Biochemist: Which surface of the sulfur carrier protein ThiS does this nanobody cover?

The target is: MESQPEHTVWVNGTATSSGPGMSVAELVREMSDRQTGIAVAVNQSVLTRDEWAATILTAGDRVEIVGAVQGG

The starting binder is: QVQLQESGGGLVQAGGSLRLSCAVSGSTSGIIELDWYRQAPGKQRELVASLFGGDDTEYADSVKGRFTITRDNAKNTVYLQMNSLKPEDTAVYYCHALQLELGGRLSLYDYWGQGTQVTVSS

Predicted complex (target, then binder):
Amino acid sequence: MESQPEHTVWVNGTATSSGPGMSVAELVREMSDRQTGIAVAVNQSVLTRDEWAATILTAGDRVEIVGAVQGG
Amino acid sequence: QVQLQESGGGLVQAGGSLRLSCAVSGSTSGIIELDWYRQAPGKQRELVASLFGGDDTEYADSVKGRFTITRDNAKNTVYLQMNSLKPEDTAVYYCHALQLELGGRLSLYDYWGQGTQVTVSS
Repeated sequence: MESQPEHTVWVNGTATSSGPGMSVAELVREMSDRQTGIAVAVNQSVLTRDEWAATILTAGDRVEIVGAVQGG
Repeated sequence: QVQLQESGGGLVQAGGSLRLSCAVSGSTSGIIELDWYRQAPGKQRELVASLFGGDDTEYADSVKGRFTITRDNAKNTVYLQMNSLKPEDTAVYYCHALQLELGGRLSLYDYWGQGTQVTVSS
């Protein structure tokens, strides 16, 4: 059975190619200038930073990556 | 609003230990990460230790094995235990929190304490 080498996921509403088996951690590394001070949700479920490496993207996943703004 | 107040800094000889504390108060629901940063004169602020996802931690390579971040939920306090201190650990240490708010859109806020000076003499 042939598998496609790339998937389409949505990152902050924009279609993005991901490789097969790409983790959320890898996506963050490619899409974000920083690895701290951010939060990630996949399909409206927020991931803690310890979950990023273990969470594998699936075609059609909706990923939100948000950076912190100063509170108060 | 989240308020952070550091304490425990001071002067210590190389090889010594200090424990920094950060009192966390205010509207604290939604905090997903608590961190210690430091800034030495003339250098950029750098991440030292992070606490997230229950009990998960990460450390800068320069402090691994010497520093430990912990939390006491009953006291709403985060600690940085610093052992085997070196002169290059001299810096202002800052407590930092990330707070997530889910109000229609995913929003992330950060908060900083005022900092506490740690000076390690040779």

Structural biologist: It covers a largely nonpolar strand surface, the C-terminal tail from A68 to G72, and a helical patch at R49 and D50. All structures and outcomes here are computed predictions, not measurements. Numbering runs sequentially along each chain, not by an antibody scheme.

Biochemist: The first round is L102D/L108I, in the binder's CDR3. L102 grazes target V46, while L108 rests on target I38, A39, G67 and A68 and pairs backbones with V69. What is the net effect?

Structural biologist: A predicted loss in binding, so the start remains the parent, the best design so far. D102 has no stable contact, and I108 loses I38 and G67. A side chain branching beside the backbone may fit poorly here.

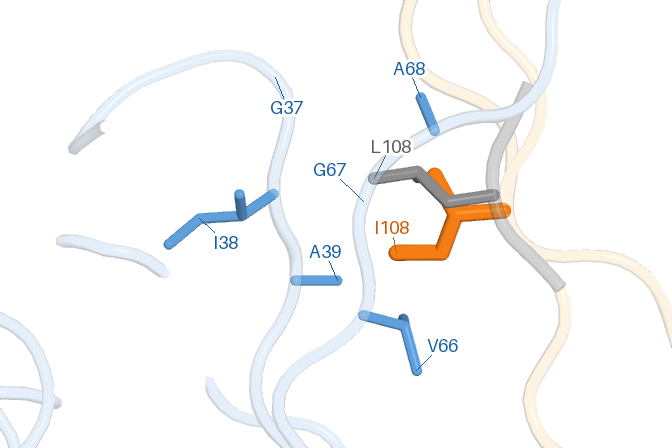
L108I is shown near target I38, A39 and A68, with the old side chain gray, the new orange and target residues blue. Here and below, any dashes link polar atoms that lie close in one sampled model; the text goes by what most predictions agree on, which may be fewer bonds.

Biochemist: G53K/L108T changes that leucine again, plus a glycine that brushes target T48 and D50. Where does it land?

Structural biologist: Far below the parent, with no reliable binding arrangement predicted. Polar, branched threonine may suit the nonpolar surface badly, though neither swap is isolated.

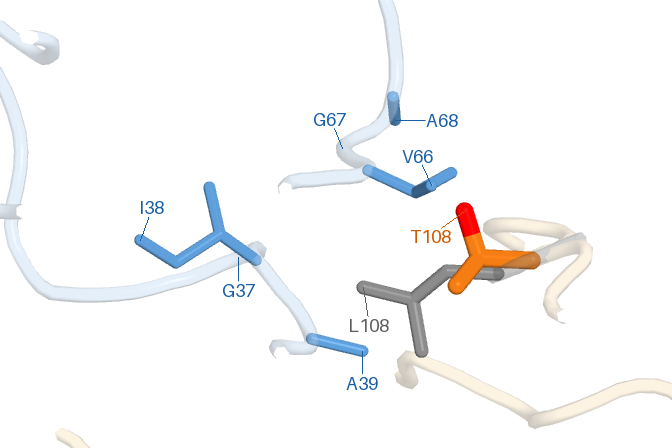
L108T is shown near target I38, A39 and A68.

Biochemist: G53K returns with D56S, whose aspartate lies against target D50. How well does this one bind?

Structural biologist: Better, by prediction, so G53K/D56S becomes the parent. K53 only grazes target T48, and S56 grazes D50. Relieving repulsion between the aspartates probably helps, even though binder S50 loses its hydrogen bond to target R49. This also casts suspicion on L108T in the previous round.

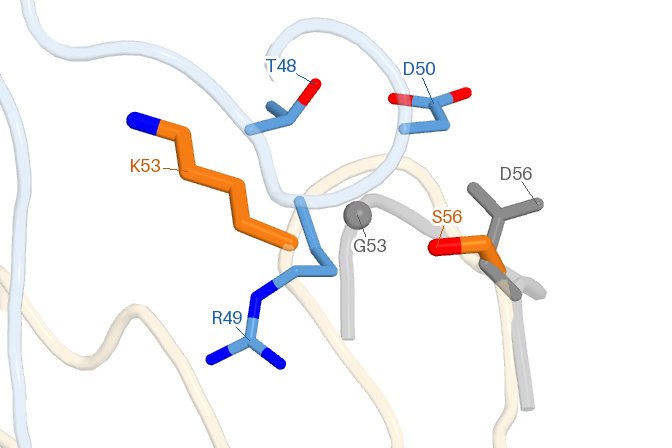
G53K/D56S is shown beside target T48, R49 and D50.

Biochemist: In F52W/Y109I, F52 starts against target R49, and Y109 against target V69 and G71. What is the net result?

Structural biologist: A predicted loss. W52 adds target D50, but I109 only skims the tail, and binder E58 loses its salt bridge to R49. Either loss could matter.

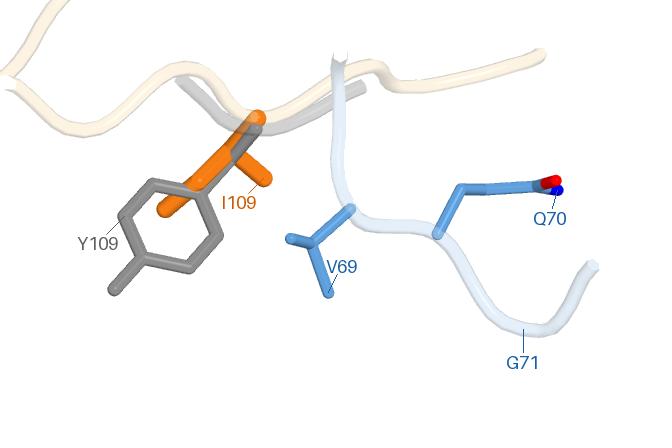
Y109I is shown with target V69, Q70 and G71.

Biochemist: E58L/L108F replaces that bridging glutamate and the leucine lying over the target's strands. Where does it fall?

Structural biologist: Far below the parent, and the modelled placement is uncertain. Leucine cannot form the salt bridge, and phenylalanine may crowd the strands.

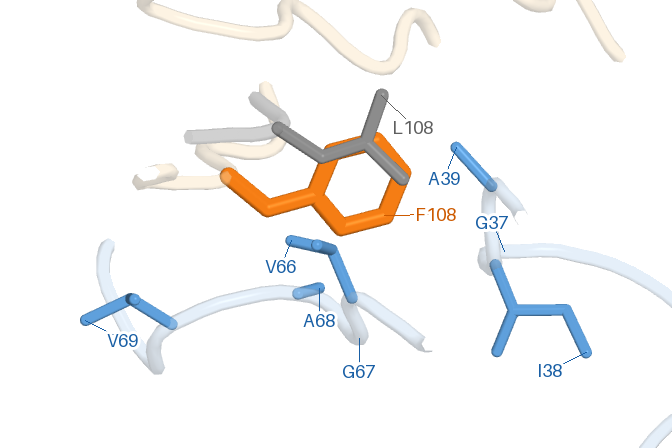
L108F is shown with target A39, V66 and A68.

Biochemist: F52 touches target R49, while D110 touches target A68 and pairs backbones with V69 and G71. How is binding after F52L/D110E?

Structural biologist: Predicted to be about the same, so the parent stays. L52 meets target R49 and D50, and E110 keeps the aspartate's contacts. Both swaps conserve chemical character, which may explain the tolerance.

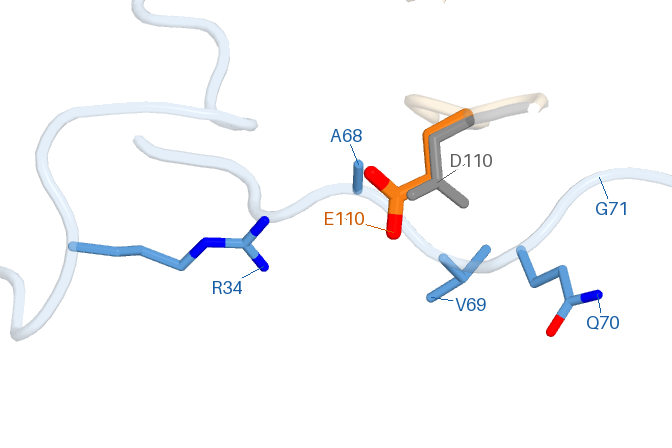
D110E is shown with target A68, V69 and G71.

Biochemist: L106I/L108N changes two leucines that both touch target V66. What is the net effect?

Structural biologist: A large predicted loss, without a trustworthy complex to inspect. Burying asparagine's amide against nonpolar residues is plausibly costly, but L106I may contribute.

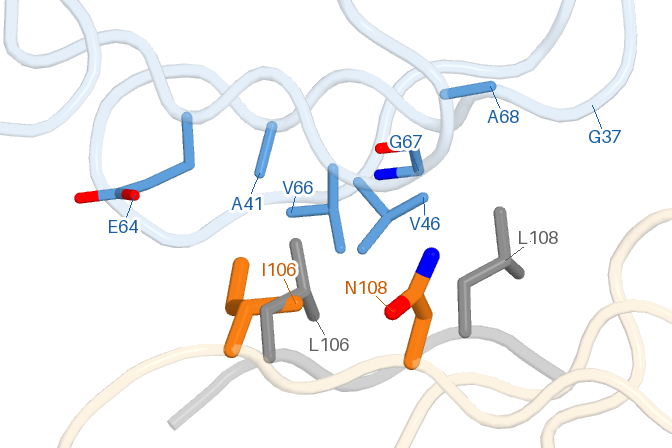
L106I/L108N is shown near target A41, V66 and A68.

Biochemist: L98 sits on target G37, and Y111 on target G71. Where does L98G/Y111S land?

Structural biologist: Far below the parent, with no convincing docking predicted. Target glycines leave flat backbone exposed, and such small replacements probably cannot cover it.

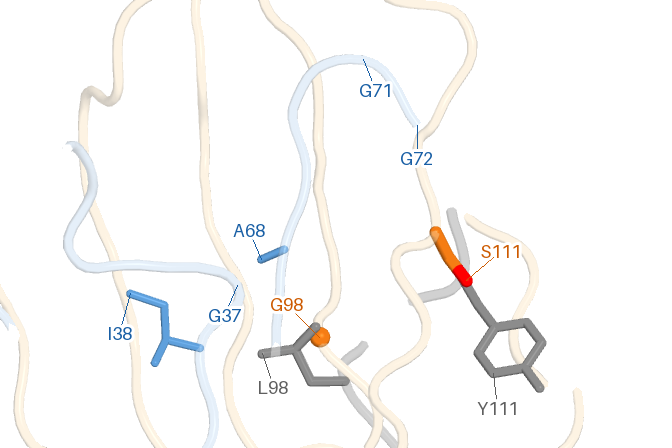
L98G/Y111S is shown near target G37 and G71.

Biochemist: L108M/Y111T again alters the residues over target A39 and G71. How well does it bind?

Structural biologist: Much less well, by prediction, and its position is unresolved. Methionine's flexibility or the missing aromatic ring could be responsible.

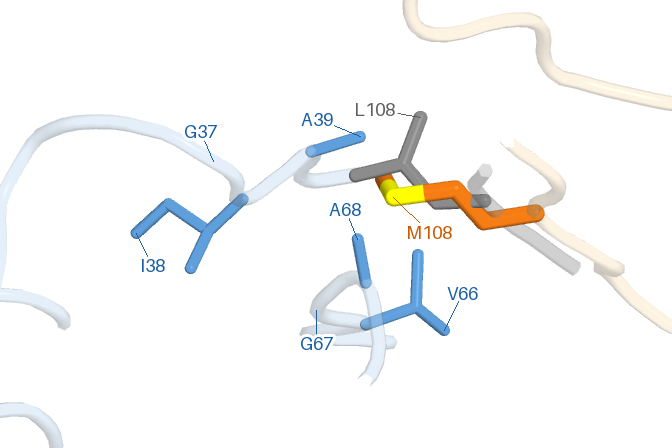
L108M is shown near target A39, V66 and A68.

Biochemist: D55G/L102I changes two residues with no lasting target contact in the parent. What is the net effect?

Structural biologist: A predicted gain, making this the new parent. Neither new residue holds a contact, so direct interactions don't explain it. Binder S50 regains its bond to target R49, and binder F52 adds target T48 and D50, so perhaps CDR2 settles differently.

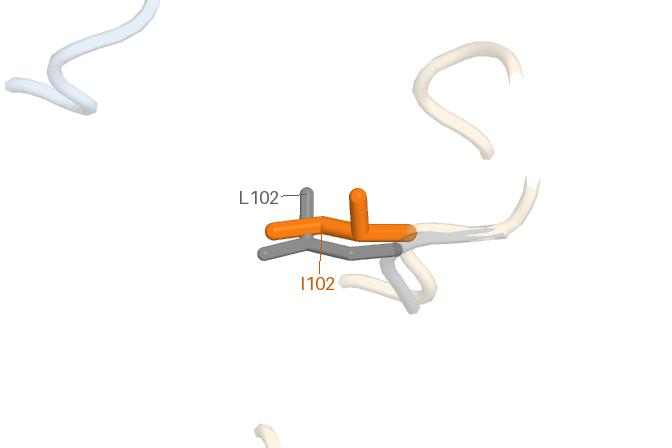
L102I is shown, with no target residue close enough to draw.

Biochemist: S56 now hydrogen-bonds to target D50, and D110 still lies on target A68. Where does S56D/D110S stand?

Structural biologist: Below the parent in the predictions. D56 again puts negative charge beside D50, which likely hurts. S110 keeps the backbone bonds but gives up the A68 packing.

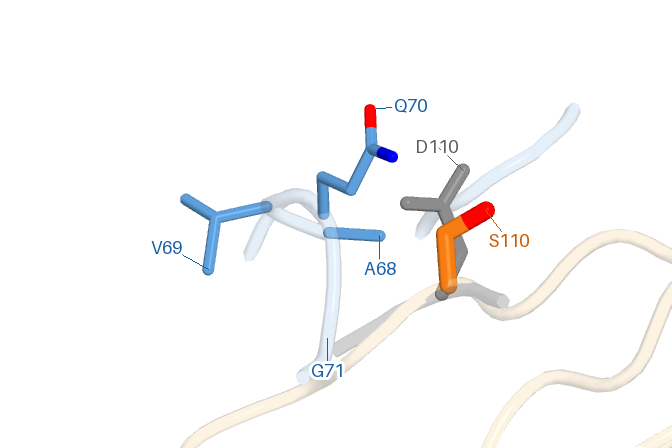
D110S is shown with target A68, V69 and G71.

Biochemist: F52 spans target T48 to D50, and Y109 covers target V69 and G71. How does F52Y/Y109K bind?

Structural biologist: Less well, the predictions suggest. Both positions keep their partners, and Y52 even adds a hydrogen bond to R49, so the contacts leave this unexplained.

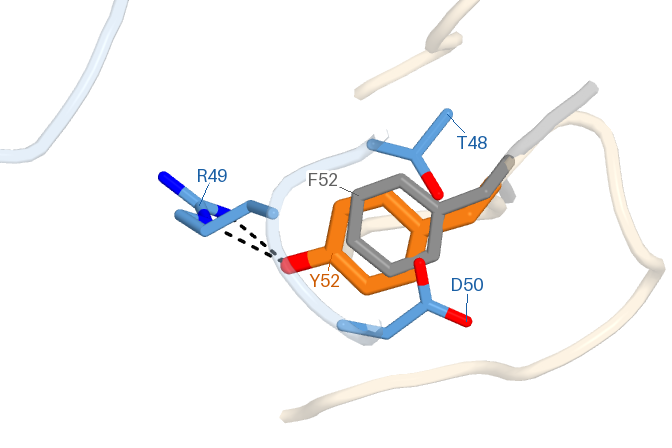
F52Y is shown with target T48, R49 and D50.

Biochemist: L98V/L100A shortens the leucines on target G37 and V46. What does that do overall?

Structural biologist: It brings a large predicted loss. Both new side chains only skim the target, the binder shifts, and its E33 and S50 let go of target R49. The leucines may jointly brace the binder's orientation.

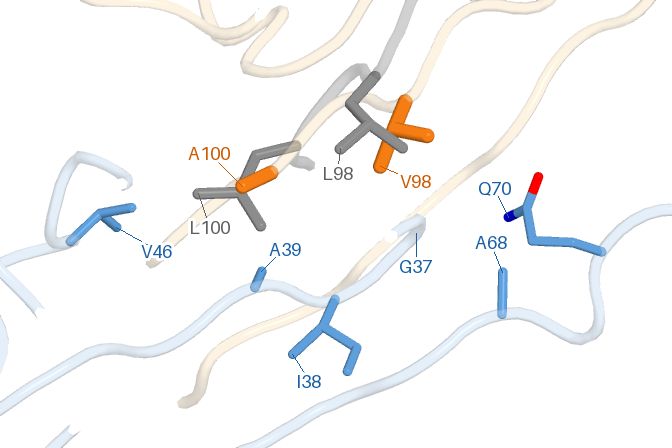
L98V/L100A is shown near target G37, A39 and V46.

Biochemist: L100A/L108G trims the leucine on target V46 and removes the side chain spanning target I38, A39 and V66 to A68. Where does it land?

Structural biologist: Above the parent, by prediction, and it takes over. A100 grazes A39 and V46, while G108 keeps only the backbone bond to target V69. Binder I32 and I102 now reach V46, and I102 also meets target Q44, although binder L98 leaves target G37. Less bulk may let the loop reseat. Since L100A appears in both rounds, the difference lies with its partner swaps.

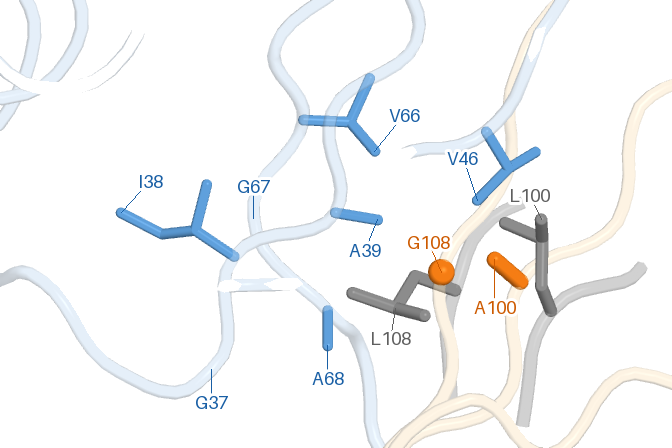
L100A/L108G is shown near target A39, V46 and A68.

Biochemist: R105 brushes target E64, and Y109 lies along target V69 and G71. How well does R105K/Y109P bind?

Structural biologist: Far less well, by prediction, with no dependable pose. Proline removes the aromatic ring and constrains the backbone, probably disturbing its neighbours' pairing with the tail.

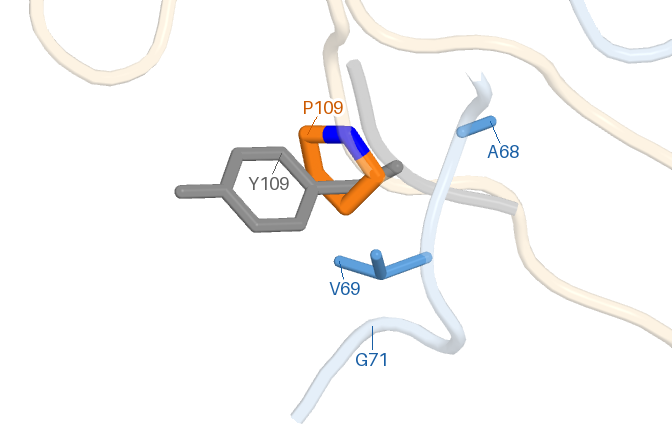
Y109P is laid onto the earlier design's pose, beside target A68, V69 and G71.

Biochemist: D110I/Y111W replaces the residues on target A68 and G71. What is the net effect?

Structural biologist: Essentially none is predicted, so the parent stays. I110 keeps the backbone bonds and trades A68 for target Q70. W111 covers target G71 and G72, while binder Q1 loses its G72 packing. Position 110 seems to work mainly through its backbone.

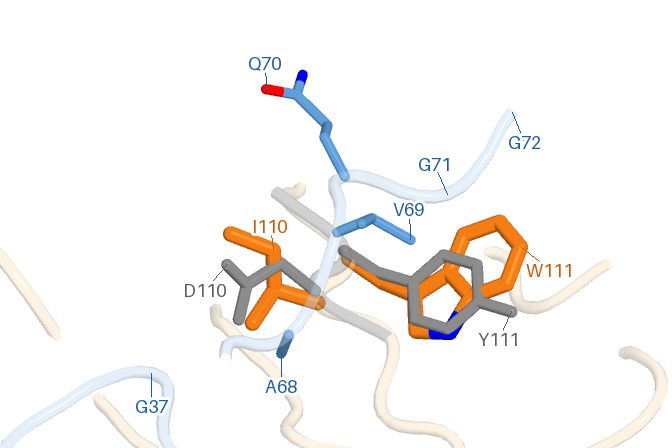
D110I/Y111W is shown along target A68 to G72.

Biochemist: I102 rests on target Q44 and V46, and G108 bonds to target V69. Where does I102H/G108I land?

Structural biologist: Far below the parent in the predictions. H102 loses V46, while I108 keeps the backbone bond and adds target A39, V66 and A68. More packing need not help: renewed bulk may undo the loop's fit, though histidine could share the blame.

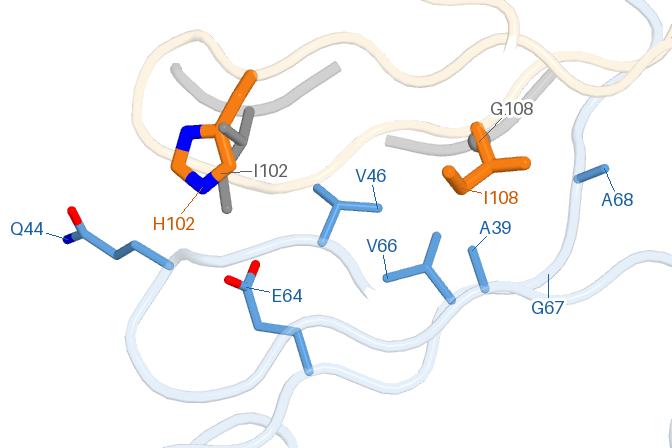
I102H/G108I is shown near target A39, Q44, V46 and V66.

Biochemist: Which design is best overall?

Structural biologist: The one carrying G53K/D55G/D56S/L100A/L102I/L108G, which has a confidently modelled interface and is predicted to bind far better than the start.

Its sequence is: QVQLQESGGGLVQAGGSLRLSCAVSGSTSGIIELDWYRQAPGKQRELVASLFKGGSTEYADSVKGRFTITRDNAKNTVYLQMNSLKPEDTAVYYCHALQAEIGGRLSGYDYWGQGTQVTVSS

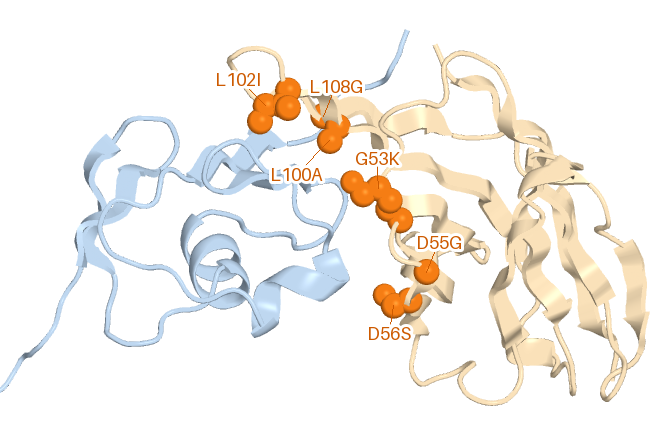
The final complex is shown with the target pale blue, the binder pale orange and side chains that differ from the start as orange spheres.

Biochemist: So what does this target want from a binder?

Structural biologist: The predictions favor backbone pairing from binder positions 108 and 110 to target V69 and G71, with aromatic rings at binder 109 and 111 covering the tail. Position 110 tolerates glutamate or isoleucine. On the strand surface, they favor binder L106 over target A39 to A41 and V66, and binder I32 and I102 against target V46, alongside the small A100 and G108.

At the helix, they favor acidic binder E33 and E58 around target R49, supported by the binder's S50 hydroxyl and nonpolar F52, with neutral binder S56 facing target D50.

They disfavor a negative charge at binder 56, proline at 109, shrinking L98, and every replacement tried at 108 except glycine. All swaps come in pairs, so these single-position preferences remain inferences.